The surface covered here belongs to an ester cyclase from Nocardia. It is a patch of loops and strands with a helix contributing, and it mixes acidic, basic and small uncharged side chains. The binder is a 115-residue nanobody, numbered sequentially along its chain rather than by an antibody scheme. All structures and outcomes below are a model's predictions, and none has been verified by measurement.

Target sequence: MQQEQNKATFKLLHDVVGTGDTELISKTIHEITQPDAILNVPFPVDHPGAAGLEQIMRAFVTGYPDIKLDVVDMIAEGDKVVGRTVVTGTNDGAFLGRPATGKAVRYNEIFIMRFTDGRIAEVWGVADTLTQLIQLGVVTL

Starting nanobody: EVQLVESGGGLVQTGDSLRLSCAASGSTVPFDSMAWFRQAPGKQRELVARVYRGDKLNYADFAKVRFTISRDTAKQTVYLQMSSLRPEDTAVYYCAVRIDLDSYWGQGTQVTVSS

Structure prediction before any mutation:
């Protein structure tokens, strides 16, 4: 029950970002995330908690107006959920200080979220940024 | 094989309007997006506008007021209505469609705006 609710919250976060509705994204993140949540993430953030998570998701929506975060696998144990997400989108906007490329992306990310009282309390994760940057033409191997 | 045919380009005067069309064919799956780009002499190709699946729209800043992208999904055709044309809009205009990671491009249609 608790683990299934935590998996549903993990999925809800990713689904709401895929709507591109910044008001709904903001409202949802602040409802499901502890205000002091710890963000151990591979993205620059200026704030802890829901504000930091919102900053990240807004950056993705800006850079990729058609972004989708497809949660393809989830494992729950104790108060943690591990999810694998396939990220897709078109880089039509500026992203993390880089100009738009007009190119499409598809890459994996893996994130672990710890929950307290049904809300996100801590986040760890990695994103396949190398694949993303190759697809954008920013990196050539 | 995906094929794109642009039409509607030409020579016009400052302040005129033009409507570009791009008919796409040869796909067995729906397009994820359809777009217009332009390339002026000596410049990089730049996005003008894109329509995504679900009819979400995105415009470059220079295009937001004067240009309108639309599509007819049944005809697999994308349009660009350009109004209040200026000499700086002179470029080859390219249609593009996207399936997954792959982009397909038309041959381009020349738009020339004289003073």
């Amino acid at each position: 029950m608790q683990q299934e609710q935590n998996k549903a919250t993990f999925k809800l976060l990713h689904d709401v970002v895929g709507t591109g509705d910044t008001e709904l994204i903001s409202k949802t993140i602040h409802e499901i995330t502890q205000p002091d949540a710890i963000l151990n993430v591979p993205f620059p953030v200026d704030h802890p908690g829901a504000a930091g998570l919102e900053q990240i998701m807004r950056a993705f929506v800006t850079g990729y107006p058609d972004i989708k975060l497809d949660v393809v696998d989830m494992i729950a144990e104790g108060d943690k959920v591990v999810g694998r997400t396939v990220v897709t989108g078109t880089n039509d906007g500026a992203f993390l200080g880089r100009p738009a490329t007009g190119k499409a992306v598809r890459y994996n990310e893996i994130f672990i979220m710890r929950f307290t009282d049904g809300r996100i309390a801590e986040v760890w994760g990695v994103a396949d940024t190398l694949t993303q940057l190759i697809q954008l033409g920013v990196v050539t191997l | 094989e995906v094929q794109l045919v642009e039409s509607g380009g030409g020579l016009v005067q400052t302040g005129d309007s033009l409507r570009l069309s791009c008919a796409a064919s040869g796909s067995t799956v729906p397009f994820d997006s359809m777009a217009w780009f332009r390339q002026a002499p000596g410049k990089q190709r730049e996005l003008v506008a894109r329509v995504y699946r679900g009819d979400k729209l995105n415009y470059a800043d220079f295009a937001k007021v004067r240009f309108t992208i639309s599509r007819d999904t049944a005809k697999q055709t994308v349009y660009l209505q350009m109004s209040s044309l200026r000499p700086e809009d002179t470029a080859v205009y390219y249609c593009a469609v996207r399936i997954d990671l792959d982009s397909y491009w038309g041959q381009g249609t020349q738009v020339t705006v004289s003073s």

At the start, the binder's CDR2 residues R50, Y52 and K56 face the target's loop residues P65, D66 and D92 and its strand residue T90, while framework residue L47 rests against D92. In CDR3, R98 reaches the target's D66, T90 and A104, D100 forms a salt bridge with R106, and L101 lies against A104, V105 and the helix residue Q135. Each trial makes one mutation in the incumbent, the best design so far.

What does R50D do in the binder's CDR2? Predicted binding is greatly reduced, and the starting design stays. The arginine packs against the target's T90 and D92 and forms a salt bridge with D92, whereas the aspartate variant cannot be placed reliably on the target. Reversing the charge probably turns attraction to D92 into repulsion.

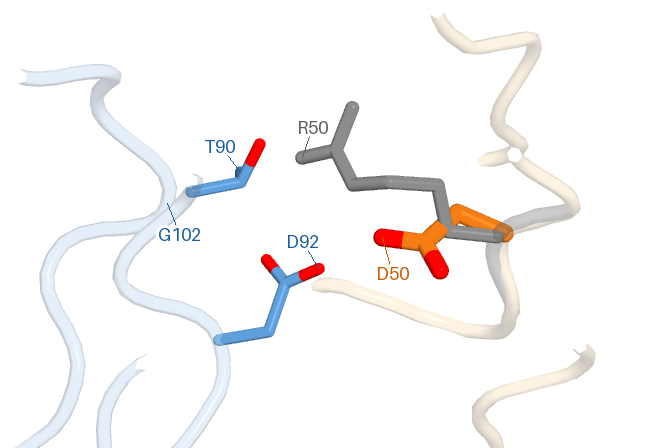
R50D is overlaid on the earlier design's pose near the target's T90, D92 and G102, with the old side chain gray, the new one orange and target residues blue. Dashes in these pictures mark polar contacts in a single prediction; some don't hold up in repeat predictions, and the text doesn't count them.

How does V29F fare in CDR1? Predicted binding is essentially unchanged, so the mutation is not kept. Neither valine nor phenylalanine makes lasting contact with the target, which suggests that the extra nonpolar surface has nothing to cover.

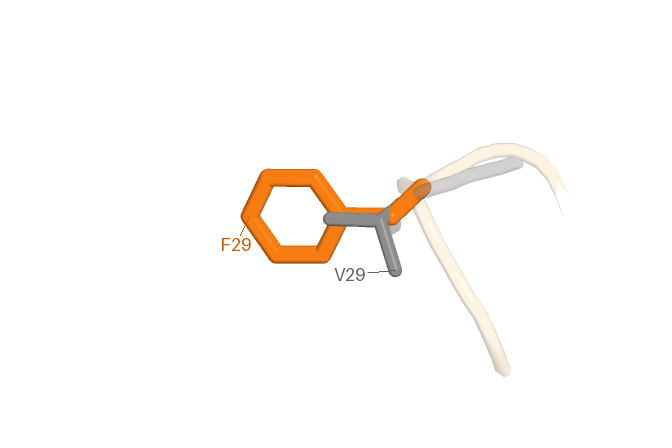
V29F is shown with no target residue near enough to draw.

What follows from R98P in CDR3? It is expected to reduce affinity and is dropped. The arginine forms a salt bridge with the target's D66, hydrogen-bonds to T90 and touches A104. With proline, the binder's placement is uncertain. Proline restricts the backbone and removes its amide hydrogen, so a disturbed CDR3 could be responsible, but this trial cannot separate that from the loss of the side chain.

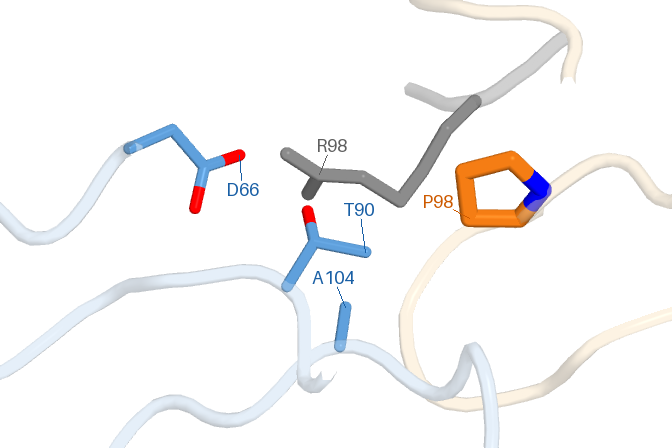
R98P is shown with the target's D66, T90 and A104.

What is the effect of N58F in CDR2? It brings a large predicted gain and gives a new incumbent. The asparagine only grazes the target's D92, while phenylalanine packs against both P65 and D92. Aromatic rings sit well against proline, and this one plausibly covers loop surface that the smaller amide leaves open. In this model, the binder's R50 also hydrogen-bonds to the backbone of the target's G102, and K56 rests against P65.

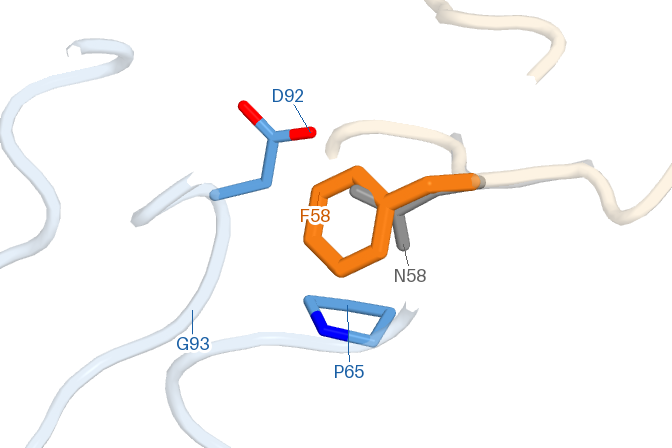
N58F is shown with the target's P65, D92 and G93.

With F58 carried forward, how does Y52G in CDR2 compare? It is predicted to be very harmful and is discarded. The tyrosine lies against the target's P65 and D66 and hydrogen-bonds to D92. Glycine has no side chain for either job, and the model finds no dependable binding position, presumably because both the packing and the polar anchor are gone.

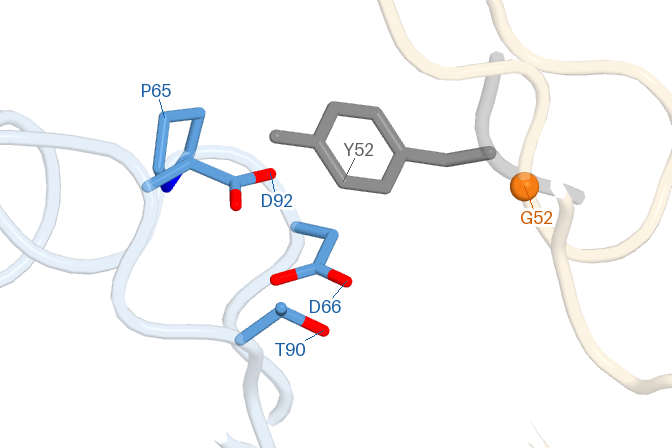
Y52G is shown with the target's P65, D66, T90 and D92.

What happens with L101E in CDR3? The predicted loss is large, and leucine stays. It covers the target's A104, V105 and Q135, while the glutamate variant has no well-defined complex. Burying a carboxylate against alanine and valine would strip away its water with little in return, a likely cost even with the target's R106 nearby.

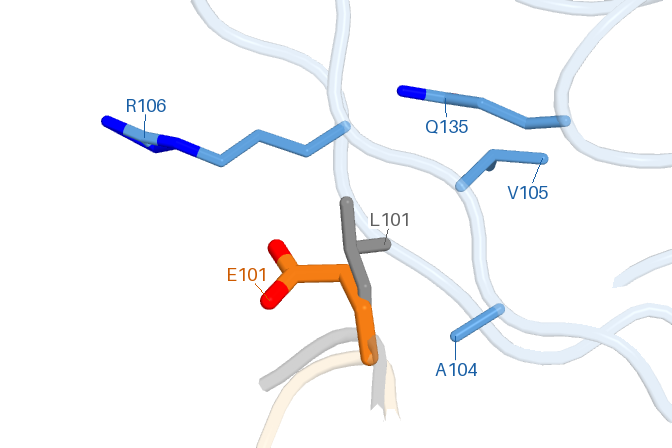
L101E is shown with the target's A104, V105, R106 and Q135.

How does the design respond to K56W in CDR2? The variant is far inferior by the score and is set aside. The lysine hydrogen-bonds to the backbone of the target's P65 and packs against that residue. With tryptophan, the model cannot settle on a placement. A rigid, bulky ring probably cannot reproduce the way lysine's flexible chain delivers an amino group to the backbone.

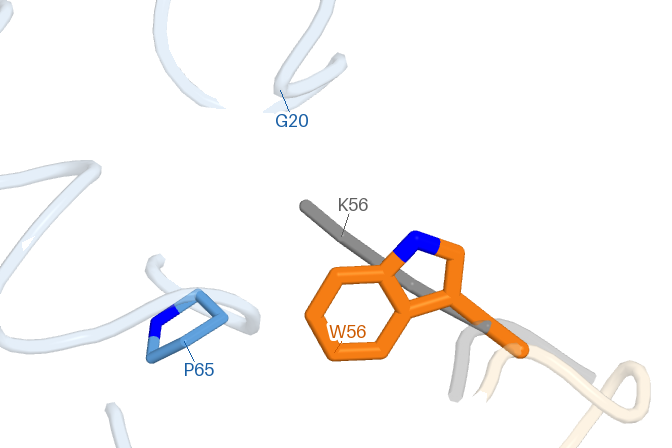
K56W is shown with the target's G20 and P65.

What does R50K do in CDR2? It is expected to reduce affinity sharply, so arginine remains. Lysine keeps the salt bridge and packing with the target's D92, but loses the contact with T90 and the hydrogen bond to the G102 backbone. The binder's L47 also loses touch with D92. Positive charge alone appears insufficient: arginine's longer reach and flat guanidinium group can serve several partners at once.

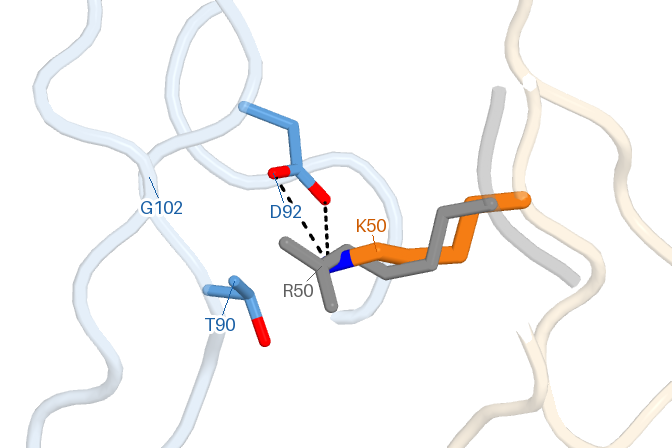
R50K is shown with the target's T90, D92 and G102.

Where does L101F in CDR3 leave the design? Predicted binding is reduced, and the incumbent stands. Like leucine, phenylalanine touches the target's A104, V105 and Q135, and it adds R106. These contacts do not explain the loss, though a flat ring may fit this patch less well than a branched aliphatic chain.

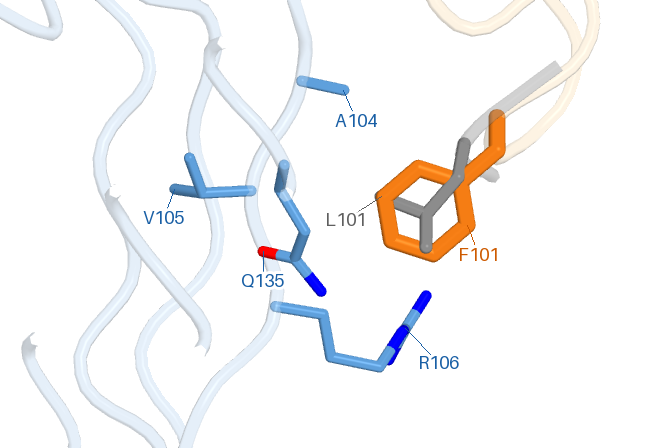
L101F is shown with the target's A104, V105, R106 and Q135.

What comes of K56S in CDR2? The result is a predicted loss, and it is not adopted. Lysine's hydrogen bond and packing at the target's P65 disappear, and serine makes no persistent contact in their place. Its hydroxyl can donate a hydrogen bond, but is probably too close to the binder's backbone to reach.

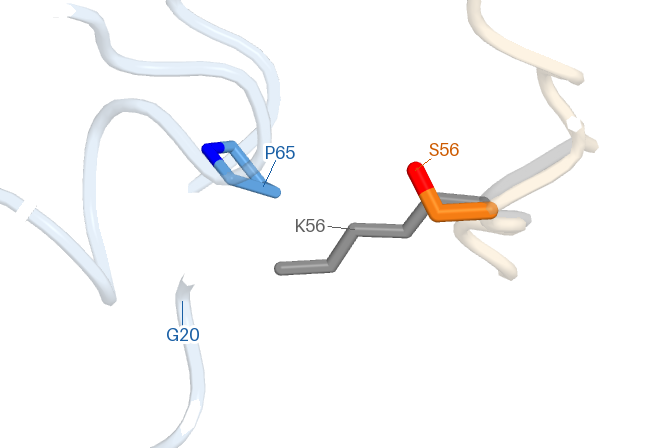
K56S is shown with the target's G20 and P65.

How does K56L fare at the same position? It is predicted to be harmful, and lysine is retained. Leucine packs against the target's D66 in place of P65 and has no side-chain donor for the backbone hydrogen bond. Nonpolar contact with an acidic residue seems a poor exchange for that bond.

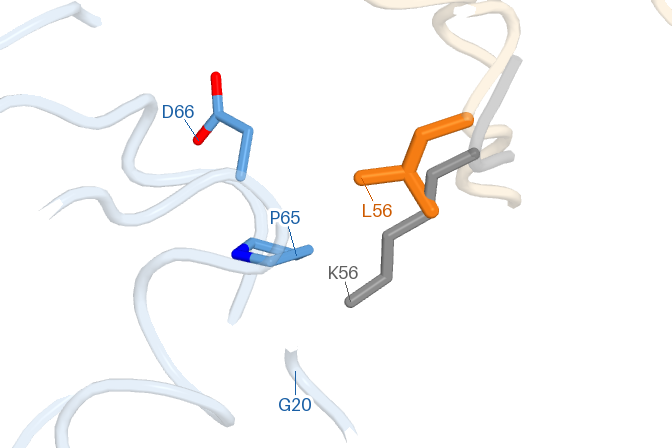
K56L is shown with the target's G20, P65 and D66.

What about K56V? Predicted binding is strongly reduced, leaving the incumbent in place. Valine is short, branched and nonpolar, and the variant has no trustworthy modelled position. All four replacements point to a need for lysine's reach and hydrogen bond to the target's P65, although the contacts do not show why valine and tryptophan cost more than serine and leucine.

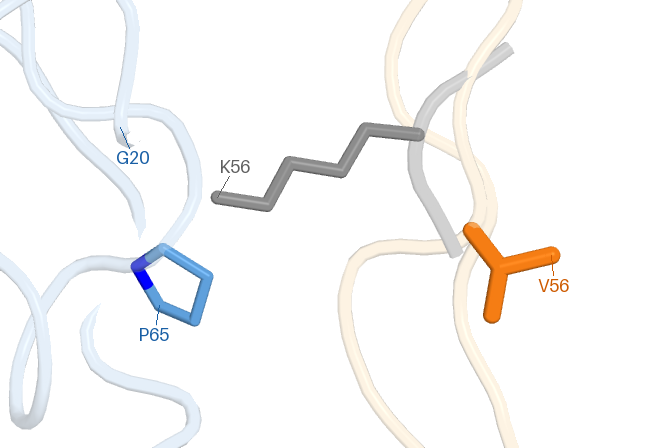
K56V is overlaid on the earlier design's pose near the target's G20 and P65.

What is the effect of Y52F in CDR2? It causes a large predicted loss and is rejected. Phenylalanine still touches the target's D66, but the hydrogen bond to D92 and the packing on P65 are gone. Since only a hydroxyl is removed, that group probably both anchors to D92 and holds the ring in position.

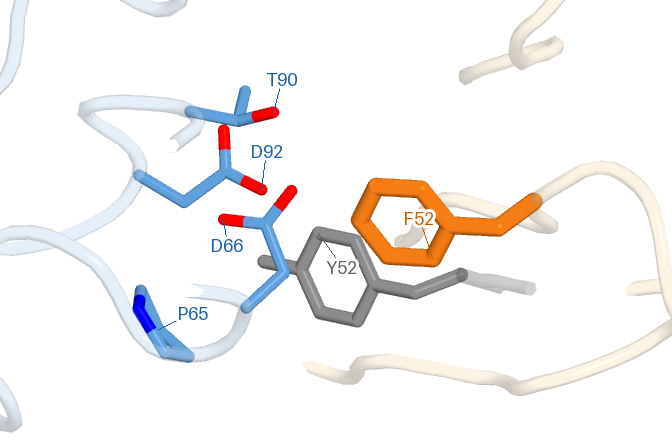
Y52F is shown with the target's P65, D66, T90 and D92.

How does R50H compare in CDR2? It is far inferior by the score, so arginine stays. The model gives no reliable complex to replace the arginine's contacts with the target's T90, D92 and G102. Histidine is shorter and mostly uncharged at neutral pH, so it likely lacks both the reach and the charge used here.

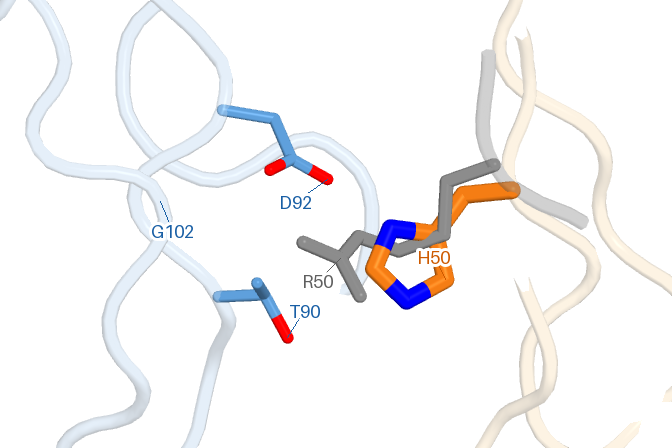
R50H is shown with the target's T90, D92 and G102.

What does R98L do in CDR3? Predicted binding is improved, and this variant becomes the incumbent. Leucine keeps the packing on the target's A104 while giving up the salt bridge to D66 and the hydrogen bond to T90. The contacts alone do not account for the gain. Possibly those polar interactions fail to repay the cost of desolvating and immobilizing an arginine. The earlier loss with proline therefore more likely reflects its backbone effects than the missing salt bridge.

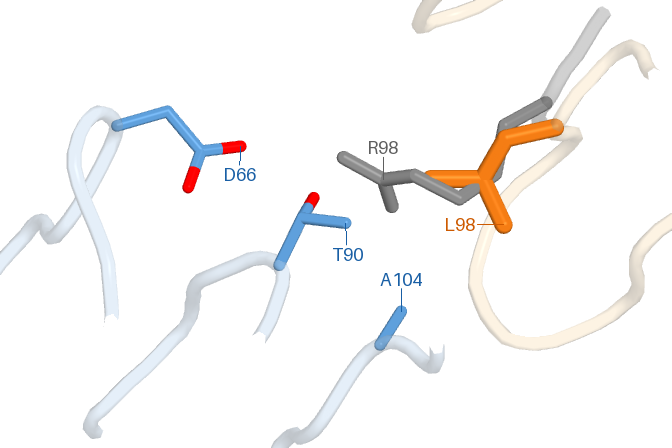
R98L is shown with the target's D66, T90 and A104.

The best design overall carries N58F and R98L. Its predicted binding is much better than the starting design's, and its interface is modelled with moderate confidence.

Final nanobody: EVQLVESGGGLVQTGDSLRLSCAASGSTVPFDSMAWFRQAPGKQRELVARVYRGDKLFYADFAKVRFTISRDTAKQTVYLQMSSLRPEDTAVYYCAVLIDLDSYWGQGTQVTVSS

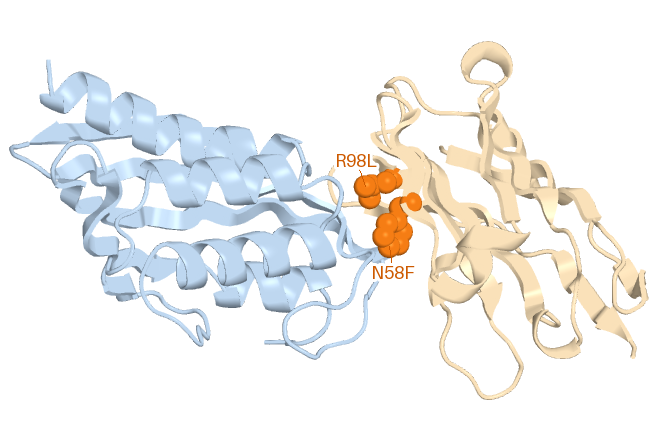
The final complex is shown with the target pale blue, the binder pale orange and the side chains changed by N58F and R98L as orange spheres.

The predictions favor a binder that grips the target's P65 and D92 loops through CDR2. They call for arginine at binder position 50 to span T90, D92 and G102, tyrosine at 52 to pack on P65 and D66 while bonding to D92, lysine at 56 to reach the P65 backbone, and phenylalanine at 58 to cover P65 and D92. In CDR3 they favor leucine at both 98 and 101, against the strand surface around the target's A104. The binder's L47 and D100 keep their contacts with D92 and R106, but neither is tested by mutation. The changes to avoid, on these predictions, are replacements at 50, 52 and 56, including conservative ones such as R50K and Y52F, along with proline at 98 and an acidic or aromatic side chain at 101.